Side-chain changes in an antibody Fv against a Listeria thioredoxin family protein

The target is a thioredoxin family protein from Listeria: MREITNIQMKQILSDKKTGYVYVGRPSCPDCDPFQKKLRNALKETDRQGYYYNTDAARKADKNYTEIIKQMNVRVVPTLIYFTRGLETDRYKGDLDDTNQIKEWLQKQK

The starting Fv, numbered sequentially along each chain, is: VH: QVQLVQSGAEVKKPGASVKVSCKAFGYTFTDYDIHWVRQAPGQGLEWVGWINTDSDYTRYAQKFQGRVTMTRDTSISTAYMELSRLRSDDTAVYYCARNQDFLIYDPLAYWGQGTMVTVSS VL: DIQMTQSPSSVSASVGDRVTIACQASQSLYDYLNWYQQRPGKAPQLLIYKATELHSGVPSRFSGSGSGTDFTLTINSLQPEDFATYYCQQGLSLPFTFGGGTKLEIK

Computed backbone of the complex, before any changes:
Amino acid sequence: MREITNIQMKQILSDKKTGYVYVGRPSCPDCDPFQKKLRNALKETDRQGYYYNTDAARKADKNYTEIIKQMNVRVVPTLIYFTRGLETDRYKGDLDDTNQIKEWLQKQK
Amino acid sequence: QVQLVQSGAEVKKPGASVKVSCKAFGYTFTDYDIHWVRQAPGQGLEWVGWINTDSDYTRYAQKFQGRVTMTRDTSISTAYMELSRLRSDDTAVYYCARNQDFLIYDPLAYWGQGTMVTVSS
Amino acid sequence: DIQMTQSPSSVSASVGDRVTIACQASQSLYDYLNWYQQRPGKAPQLLIYKATELHSGVPSRFSGSGSGTDFTLTINSLQPEDFATYYCQQGLSLPFTFGGGTKLEIK
């Protein structure tokens, strides 16, 4: 996964990009185990995604919450699929189940 | 401007249930979440749980799992907490609170006035 | 769950005094530490968030410091209206957990 900044996250939204976005932070106990499973699932399904690190985002600009609000992300970890700058699906499966993550990744076009 | 107004005091017998309401004013209800925190007489603050007011997803503290249900009615901007199988140590003031900003981890900046629930035989 | 230890449990002080209250977490919170004031018979009120940031309308005699596991609330020049109980709270993860409280009594 490629880690992205506040500016790059805004560009995904404004430039109407398509792809996976993982929203998380190293300080969240639930995020590290999920992130490891997600990296494995992306590799095994030959897919790539962006990592929006909210610890880094919060440190860089306190207005990062405007981006989080636009993405409707209230909790971490969160995994979203964007199609042309709009959310078309969000992972709602078991965070501990790599097979569910892989199946979800493979459903997105 | 932001205000949370809770339902009135309740007196219950052991084994009964109680449902406390929390009506929100001054903001878009589904843009922010609601937490519930209780305080037994003379004691500290204890987090009970949280509800995502948009999706109705919930998380509860482990000790309340299976006895608490949090719901909301978006048409009247109201959150509810129902606690079942009441016992005397559930006697407490129950507060609803809203996060300062969008994230559930943001500080609890807005509090209801509290609802006293007394459980006695 | 993250355990929060708050000390002292109570303190008695005079108007004009400087008071410090300590809060310790069982693991690093980074700066995800908040302070609340609760007057008798009232709901808690947010004082400080992000360890050091004063909430809107909070007098400048209140200050917060610390990061990681050790945090301090300081009240400079204690006023009669500061007679209350103070709680620290970790906002790093759910469940939220609170310190046991510090009751500040004015002589």
């Amino acid at each position: 996964m490629r880690e992205i900044t506040n500016i790059q996250m805004k560009q995904i939204l404004s430039d109407k990009k398509t792809g996976y976005v993982y929203v998380g932070r190293p300080s969240c106990p639930d995020c590290d185990p999920f992130q490891k499973k997600l990296r494995n699932a992306l590799k095994e399904t030959d897919r790539q995604g962006y990592y929006y690190n909210t610890d880094a985002a919060r440190k860089a600009d306190k207005n990062y919450t405007e981006i989080i609000k636009q993405m409707n992300v209230r909790v971490v970890p969160t995994l979203i699929y964007f199609t042309r700058g709009l959310e078309t699906d969000r992972y709602k499966g078991d965070l501990d189940d790599t097979n569910q993550i892989k199946e979800w990744l493979q459903k997105q076009k | 401007q932001v205000q949370l107004v809770q339902s009135g005091a309740e007196v219950k017998k052991p084994g009964a249930s109680v449902k406390v309401s929390c009506k929100a004013f001054g903001y878009t209800f589904t843009d922010y979440d609601i937490h519930w925190v209780r305080q037994a007489p003379g004691q500290g603050l204890e987090w009970v749980g949280w509800i995502n007011t948009d999706s109705d997803y919930t998380r509860y503290a482990q000790k309340f799992q299976g006895r608490v249900t949090m719901t909301r009615d978006t048409s009247i901007s109201t959150a509810y907490m129902e606690l079942s199988r009441l016992r005397s140590d559930d006697t407490a003031v129950y507060y609803c609170a809203r996060n300062q900003d969008f994230l559930i981890y943001d500080p609890l900046a807005y509090w209801g006035q509290g609802t006293m629930v007394t459980v006695s035989s | 769950d993250i355990q929060m230890t708050q000390s002292p449990s109570s303190v008695s002080a005079s108007v004009g005094d400087r008071v410090t209250i300590a809060c310790q977490a069982s693991q690093s919170l980074y700066d995800y530490l908040n302070w609340y004031q609760q007057r008798p018979g009232k709901a808690p009120q947010l004082l400080i968030y992000k360890a050091t940031e004063l909430h809107s309308g909070v007098p400048s005699r209140f200050s917060g410091s610390g990061s990681g596991t050790d945090f301090t609330l300081t009240i400079n020049s204690l006023q009669p209206e500061d007679f209350a109980t103070y709680y620290c709270q970790q906002g790093l993860s759910l469940p939220f957990t609170f310190g046991g409280g510090t009751k500040l009594e004015i002589k």

All structures and binding outcomes described here are computed predictions, not laboratory measurements.

The first trial puts tyrosine in place of VH Thr53. The variant's predicted grip on the target is much looser than before. Threonine only grazes target Arg74, and with tyrosine the binder cannot be placed reliably. The large ring may not fit here, and the starting design remains the running best.

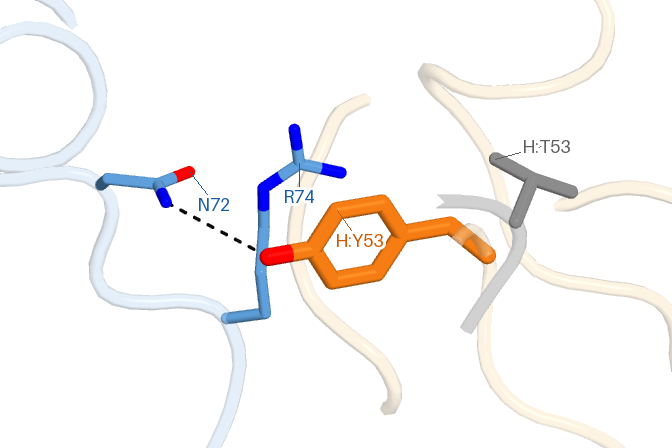
VH Thr53 (gray) changes to tyrosine (orange) near target Asn72 and Arg74 (blue). Only one of the repeated predictions is pictured each time, with dashes for its possible hydrogen bonds; a bond that most other predictions lack is treated as absent in the text.

Trial 2 combines tyrosine in place of VH Leu103, glutamine in place of VL Asp31 and aspartate in place of VL Tyr32. This form is predicted to grip less tightly. The original leucine lies against target Ile68 and Arg74, the aspartate pairs with target Arg58, and the tyrosine hydrogen-bonds to target Asp55. The new arrangement is uncertain, and no single change can be blamed.

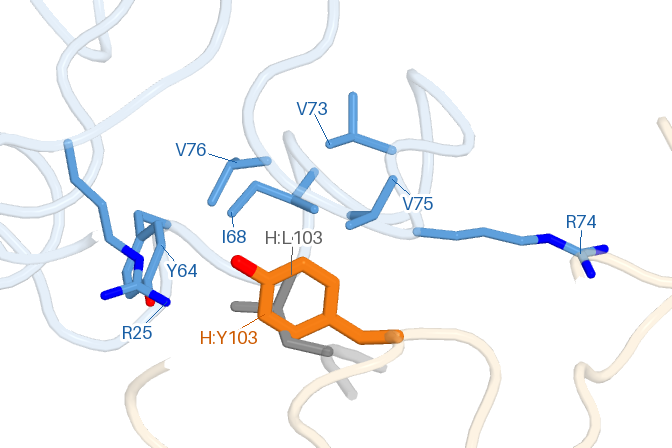
Tyrosine replaces VH Leu103 among target Arg25, Tyr64, Ile68 and Val73 through Val76.

Trial 3 has threonine in place of VH Asp33, glutamate in place of VH Asp54 and phenylalanine in place of VL Leu92. Predicted affinity falls steeply. Threonine cannot keep the salt bridge from VH Asp33 to target Arg74, and the other changes add bulk at the interface, but no dependable structure shows which matters.

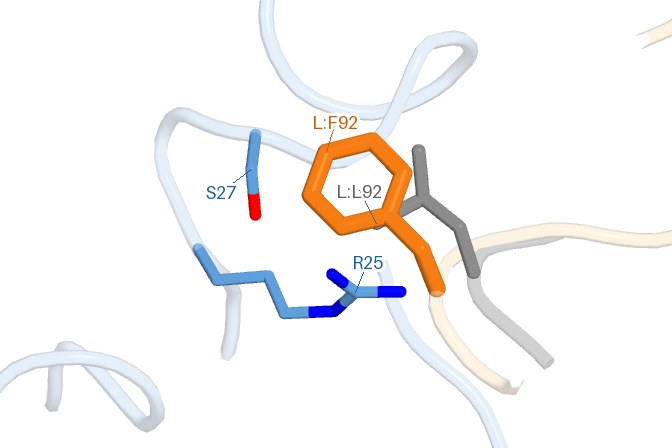
Phenylalanine replaces VL Leu92 beside target Arg25 and Ser27.

With alanine in place of VH Tyr105, the modelled grip in trial 4 is far looser. Tyrosine covers target Val75 and Val76 and hydrogen-bonds to the latter's backbone. A methyl group can hardly do either, which probably explains why no clear binding position emerges.

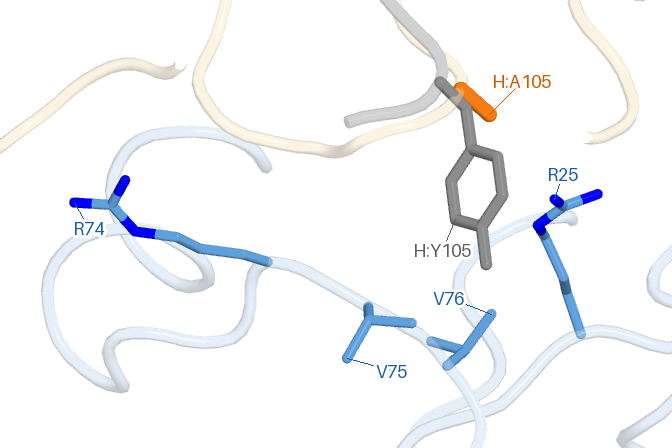
Alanine replaces VH Tyr105 near target Arg25, Arg74, Val75 and Val76.

Trial 5 sets phenylalanine in place of VH Tyr105 and arginine in place of VL Tyr32. This form is expected to grip much less tightly. It lacks the hydroxyls available to target Val76 and Asp55, and brings positive charge to a site between target Arg25 and Arg58. Either could hurt, although the new geometry is unresolved.

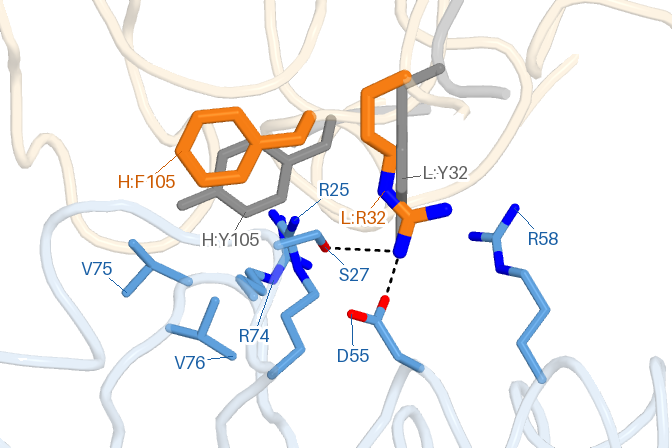
Arginine replaces VL Tyr32 and phenylalanine VH Tyr105, near target Arg25, Asp55, Arg58 and Val76.

With asparagine in place of VH Ile104 in trial 6, computed affinity falls. Isoleucine rests on target Arg74 and Val75, and its backbone hydrogen-bonds to that of the arginine. The variant has no reliable placement, but a polar amide is plausibly a poor neighbour for valine.

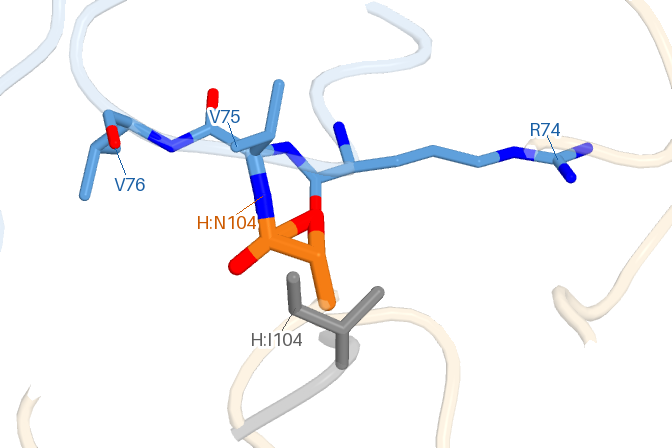
Asparagine replaces VH Ile104 beside target Arg74, Val75 and Val76.

Trial 7 puts tryptophan in place of VH Ile104, and the predicted grip is much looser. The new contacts cannot be established. Since both a polar and a bulky replacement fare badly, the space beside target Arg74 and Val75 seems to select for size as well as hydrophobicity.

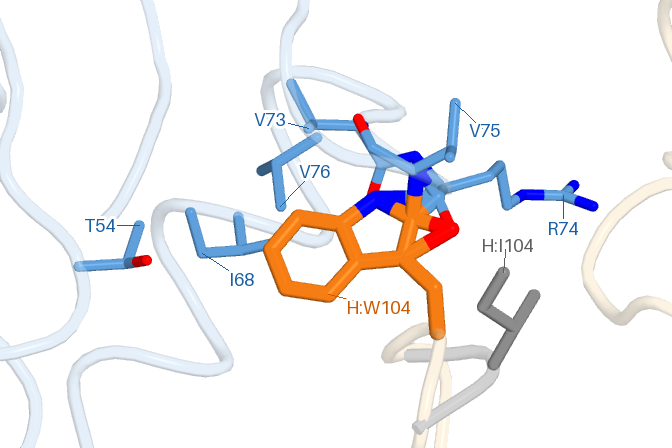
Tryptophan replaces VH Ile104 among target Thr54, Ile68 and Val73 through Val76.

Trial 8 has leucine in place of both VH Phe102 and VH Ile104, and aspartate in place of VH Tyr105. This form is predicted to grip far less tightly. The original residues together reach from target Ile68 to Val76. Charge beside the target's valines is a plausible liability, but the changes are not separated and the modelled complex is doubtful.

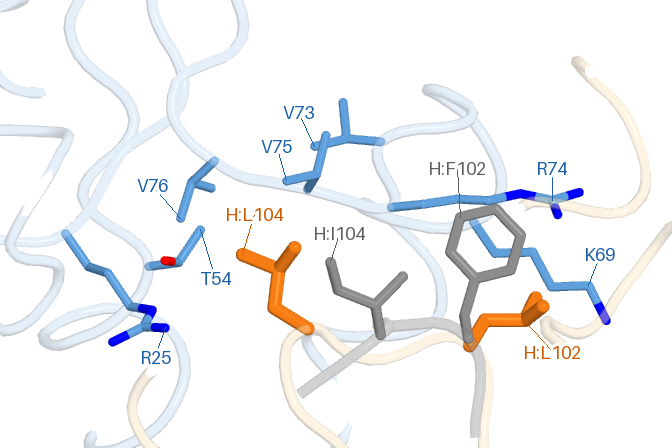
Leucines replace VH Phe102 and Ile104, overlaid on the earlier pose near target Lys69 and Val73 through Val76.

With valine in place of VL Leu92 in trial 9, predicted affinity stays about where it was. Both residues touch target Ser27 and hydrogen-bond to target Arg25 through their backbone, so the shorter side chain apparently costs little. The starting design is still the running best.

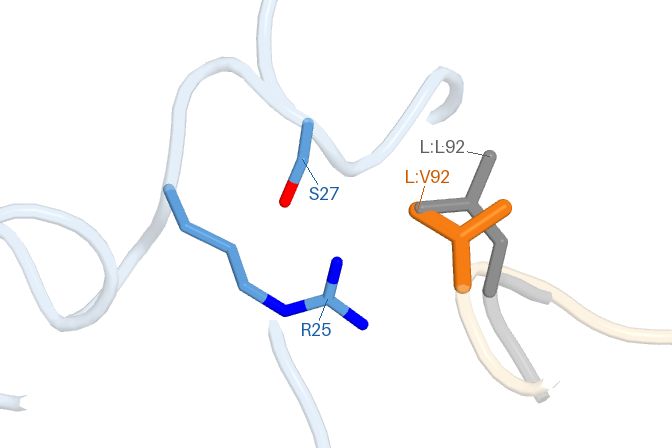
Valine replaces VL Leu92 beside target Arg25 and Ser27.

Trial 10 puts tryptophan in place of VH Tyr105. The variant's computed grip is looser. Its placement is uncertain, but the larger ring may fail to reproduce tyrosine's fit over target Val75 and its bond to the backbone of target Val76.

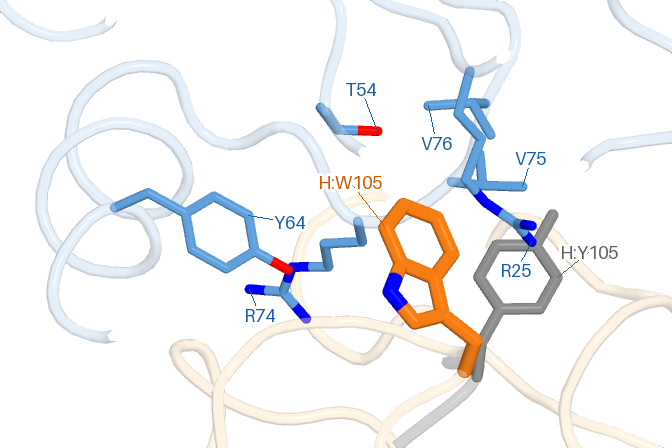
Tryptophan replaces VH Tyr105 near target Arg25, Thr54, Tyr64 and Arg74 through Val76.

In trial 11, the form with isoleucine in place of VH Phe102 is predicted to grip much more tightly. Isoleucine keeps the ring's contacts with target Ile68, Lys69, Asn72 and Arg74, while target Val73 passes to VH Leu103. VH Asp33 settles against target Arg74, and VH Arg59 loses its salt bridge to target Asp30. The compact, branched side chain may seat the loop better. This becomes the running best.

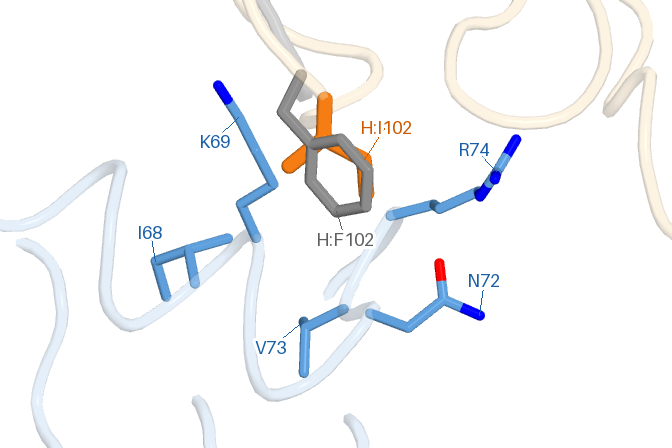
Isoleucine replaces VH Phe102 among target Ile68, Lys69, Asn72, Val73 and Arg74.

With aspartate in place of VH Asn52 in trial 12, modelled affinity falls sharply. Either residue only brushes target Arg74, so the added charge earns no salt bridge there, and VH Ile102 loses target Ile68. VH Asp33 already pairs with that arginine, and a second carboxylate nearby may be repelled.

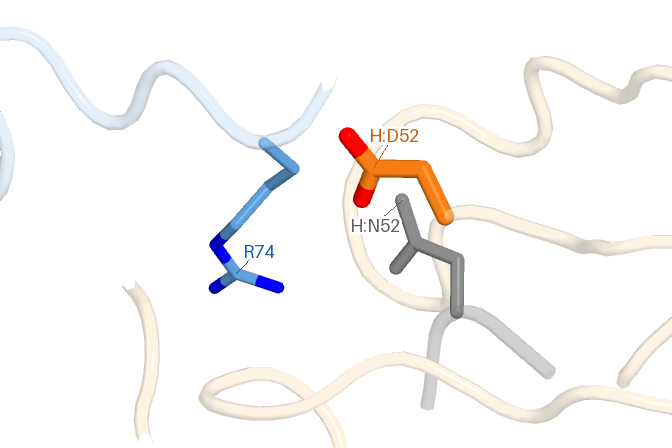
Aspartate replaces VH Asn52 near target Arg74.

Trial 13 combines alanine in place of VL Asp31 with isoleucine in place of VL Leu92. The predicted grip is far looser. Alanine forfeits the salt bridge to target Arg58, while isoleucine meets target Pro29 instead of Ser27 and loses the backbone bond to target Arg25. Either loss could contribute.

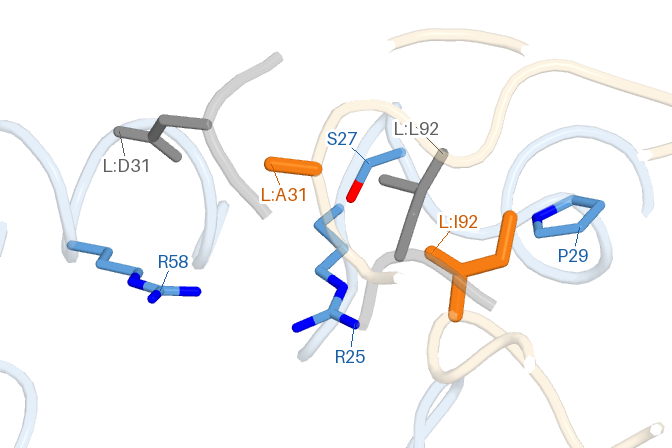
Alanine replaces VL Asp31 and isoleucine VL Leu92, near target Arg25, Ser27, Pro29 and Arg58.

In trial 14, the form with serine in place of VH Tyr57 is expected to grip less tightly. Neither residue touches the target consistently, so direct contacts do not explain the result. Shifts elsewhere, including VH Ile102 leaving target Ile68, suggest an indirect effect.

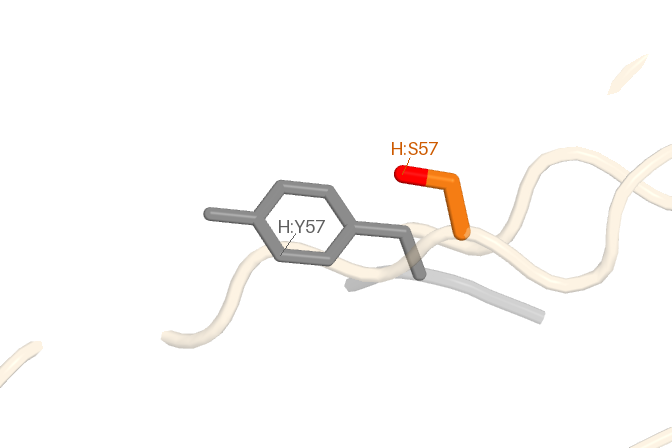
Serine replaces VH Tyr57, with no target residue close enough to show.

Trial 15 has aspartate in place of VH Leu103 and valine in place of VL Leu92. Predicted affinity falls. The aspartate trades leucine's contacts with target Ile68, Val73 and Arg74 for target Tyr64 and Thr65, hydrogen-bonding to the tyrosine. Lost nonpolar contact is the likelier cause, since the valine was neutral earlier, although here it also loses the bond to target Arg25.

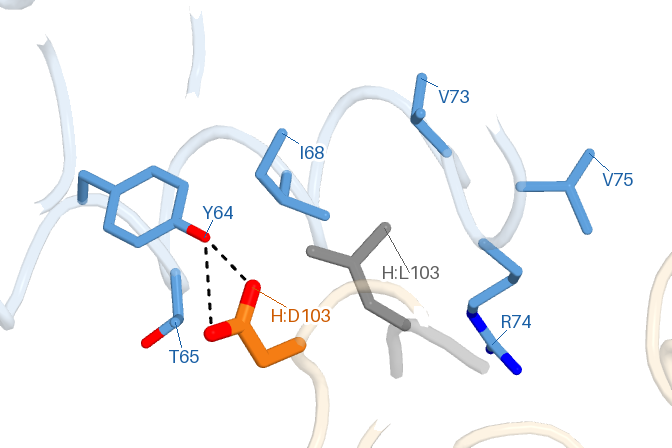
Aspartate replaces VH Leu103 among target Tyr64, Thr65, Ile68 and Val73 through Val75.

Trial 16 puts glycine in place of VH Asp33 and proline in place of VH Asn99. The variant's predicted grip is tighter. A salt bridge to target Arg74 disappears, but VH Trp50 and VH Asn52 now lie against that arginine, and the tryptophan also reaches target Val75. Glycine may make room, while proline, which like the asparagine has no lasting target contact, may stiffen its loop. Their shares are unknown, and both enter the running best.

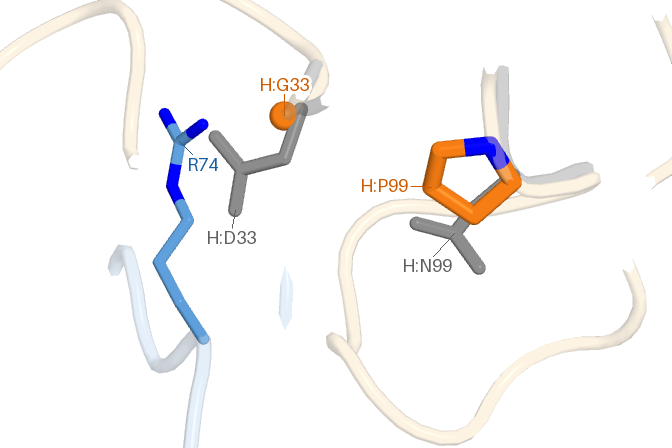
Glycine replaces VH Asp33 and proline VH Asn99, shown with target Arg74.

Trial 17 combines aspartate in place of VH Asn52, glycine in place of VH Asp101 and valine in place of VL Leu92. This form is predicted to grip more tightly. VH Asp52 turns a simple contact with target Arg74 into a salt bridge, perhaps possible now because VH Asp33 is gone. Glycine gives up a hydrogen bond to target Thr65 and a salt bridge to target Lys69, while valine keeps leucine's contacts. None can be credited alone, and all three join the running best.

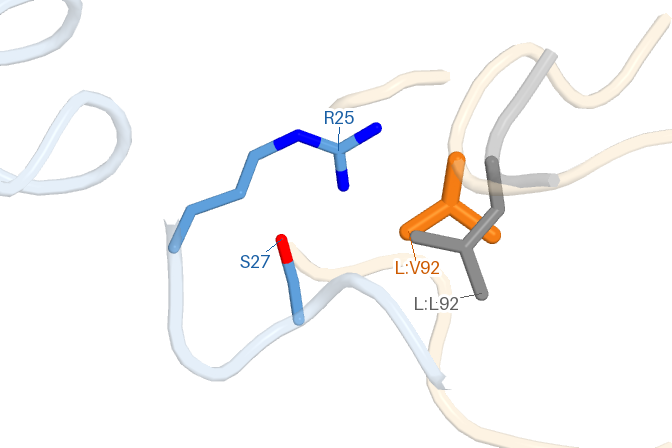
Valine replaces VL Leu92 next to target Arg25 and Ser27.

With phenylalanine in place of VH Tyr57 and leucine in place of VL Tyr32 in trial 18, computed affinity falls steeply. Neither ring at VH 57 makes steady target contact. The leucine, however, loses tyrosine's hydrogen bond to target Asp55 and only skims target Arg25 and Arg58, where the ring lay close, making it the likelier cause.

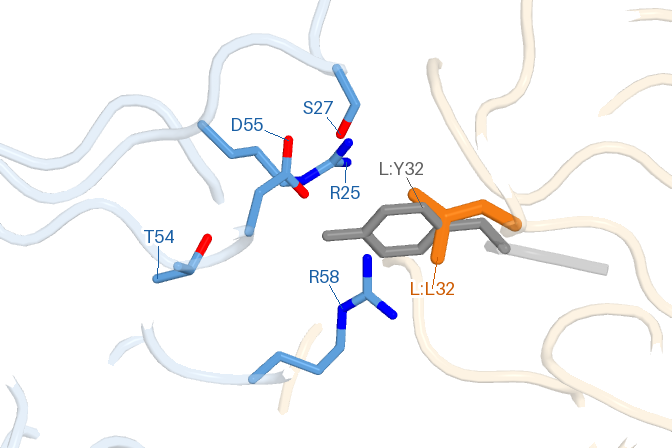
Leucine replaces VL Tyr32 near target Arg25, Ser27, Thr54, Asp55 and Arg58.

The best design overall comes from trial 17 and is predicted to bind far better than the start. It carries the new residues VH Gly33, Asp52, Pro99, Gly101 and Ile102, and VL Val92.

Its sequence is: VH: QVQLVQSGAEVKKPGASVKVSCKAFGYTFTDYGIHWVRQAPGQGLEWVGWIDTDSDYTRYAQKFQGRVTMTRDTSISTAYMELSRLRSDDTAVYYCARPQGILIYDPLAYWGQGTMVTVSS VL: DIQMTQSPSSVSASVGDRVTIACQASQSLYDYLNWYQQRPGKAPQLLIYKATELHSGVPSRFSGSGSGTDFTLTINSLQPEDFATYYCQQGVSLPFTFGGGTKLEIK

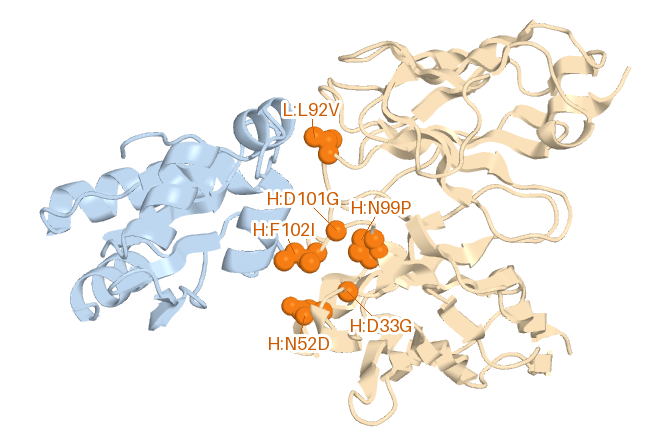
The final complex shows the target in pale blue, the binder in pale orange and the changed side chains as orange spheres.

The predictions favor a closely fitted, largely nonpolar VH loop against target Ile68 and the stretch from Asn72 to Val76. This means isoleucine at VH 102, leucine at VH 103, isoleucine at VH 104 with its backbone bond to target Arg74, and tyrosine at VH 105. Around target Arg74 they favor VH Trp50 and a single carboxylate, best seen as VH Asp52 alongside VH Gly33. On the VL side, they favor keeping Asp31 for target Arg58, Tyr32 for target Arg25, Asp55 and Arg58, and leucine or valine at 92 with its backbone bond intact.

They disfavor polar or charged replacements at VH 103 and 104, large rings at VH 53 and 104, aspartates at both VH 33 and 52, serine at VH 57, and loss of the tyrosines at VH 105 and VL 32. Each predicted improvement gives up a salt bridge somewhere, which suggests that close fit matters more to this target than keeping every charge pair.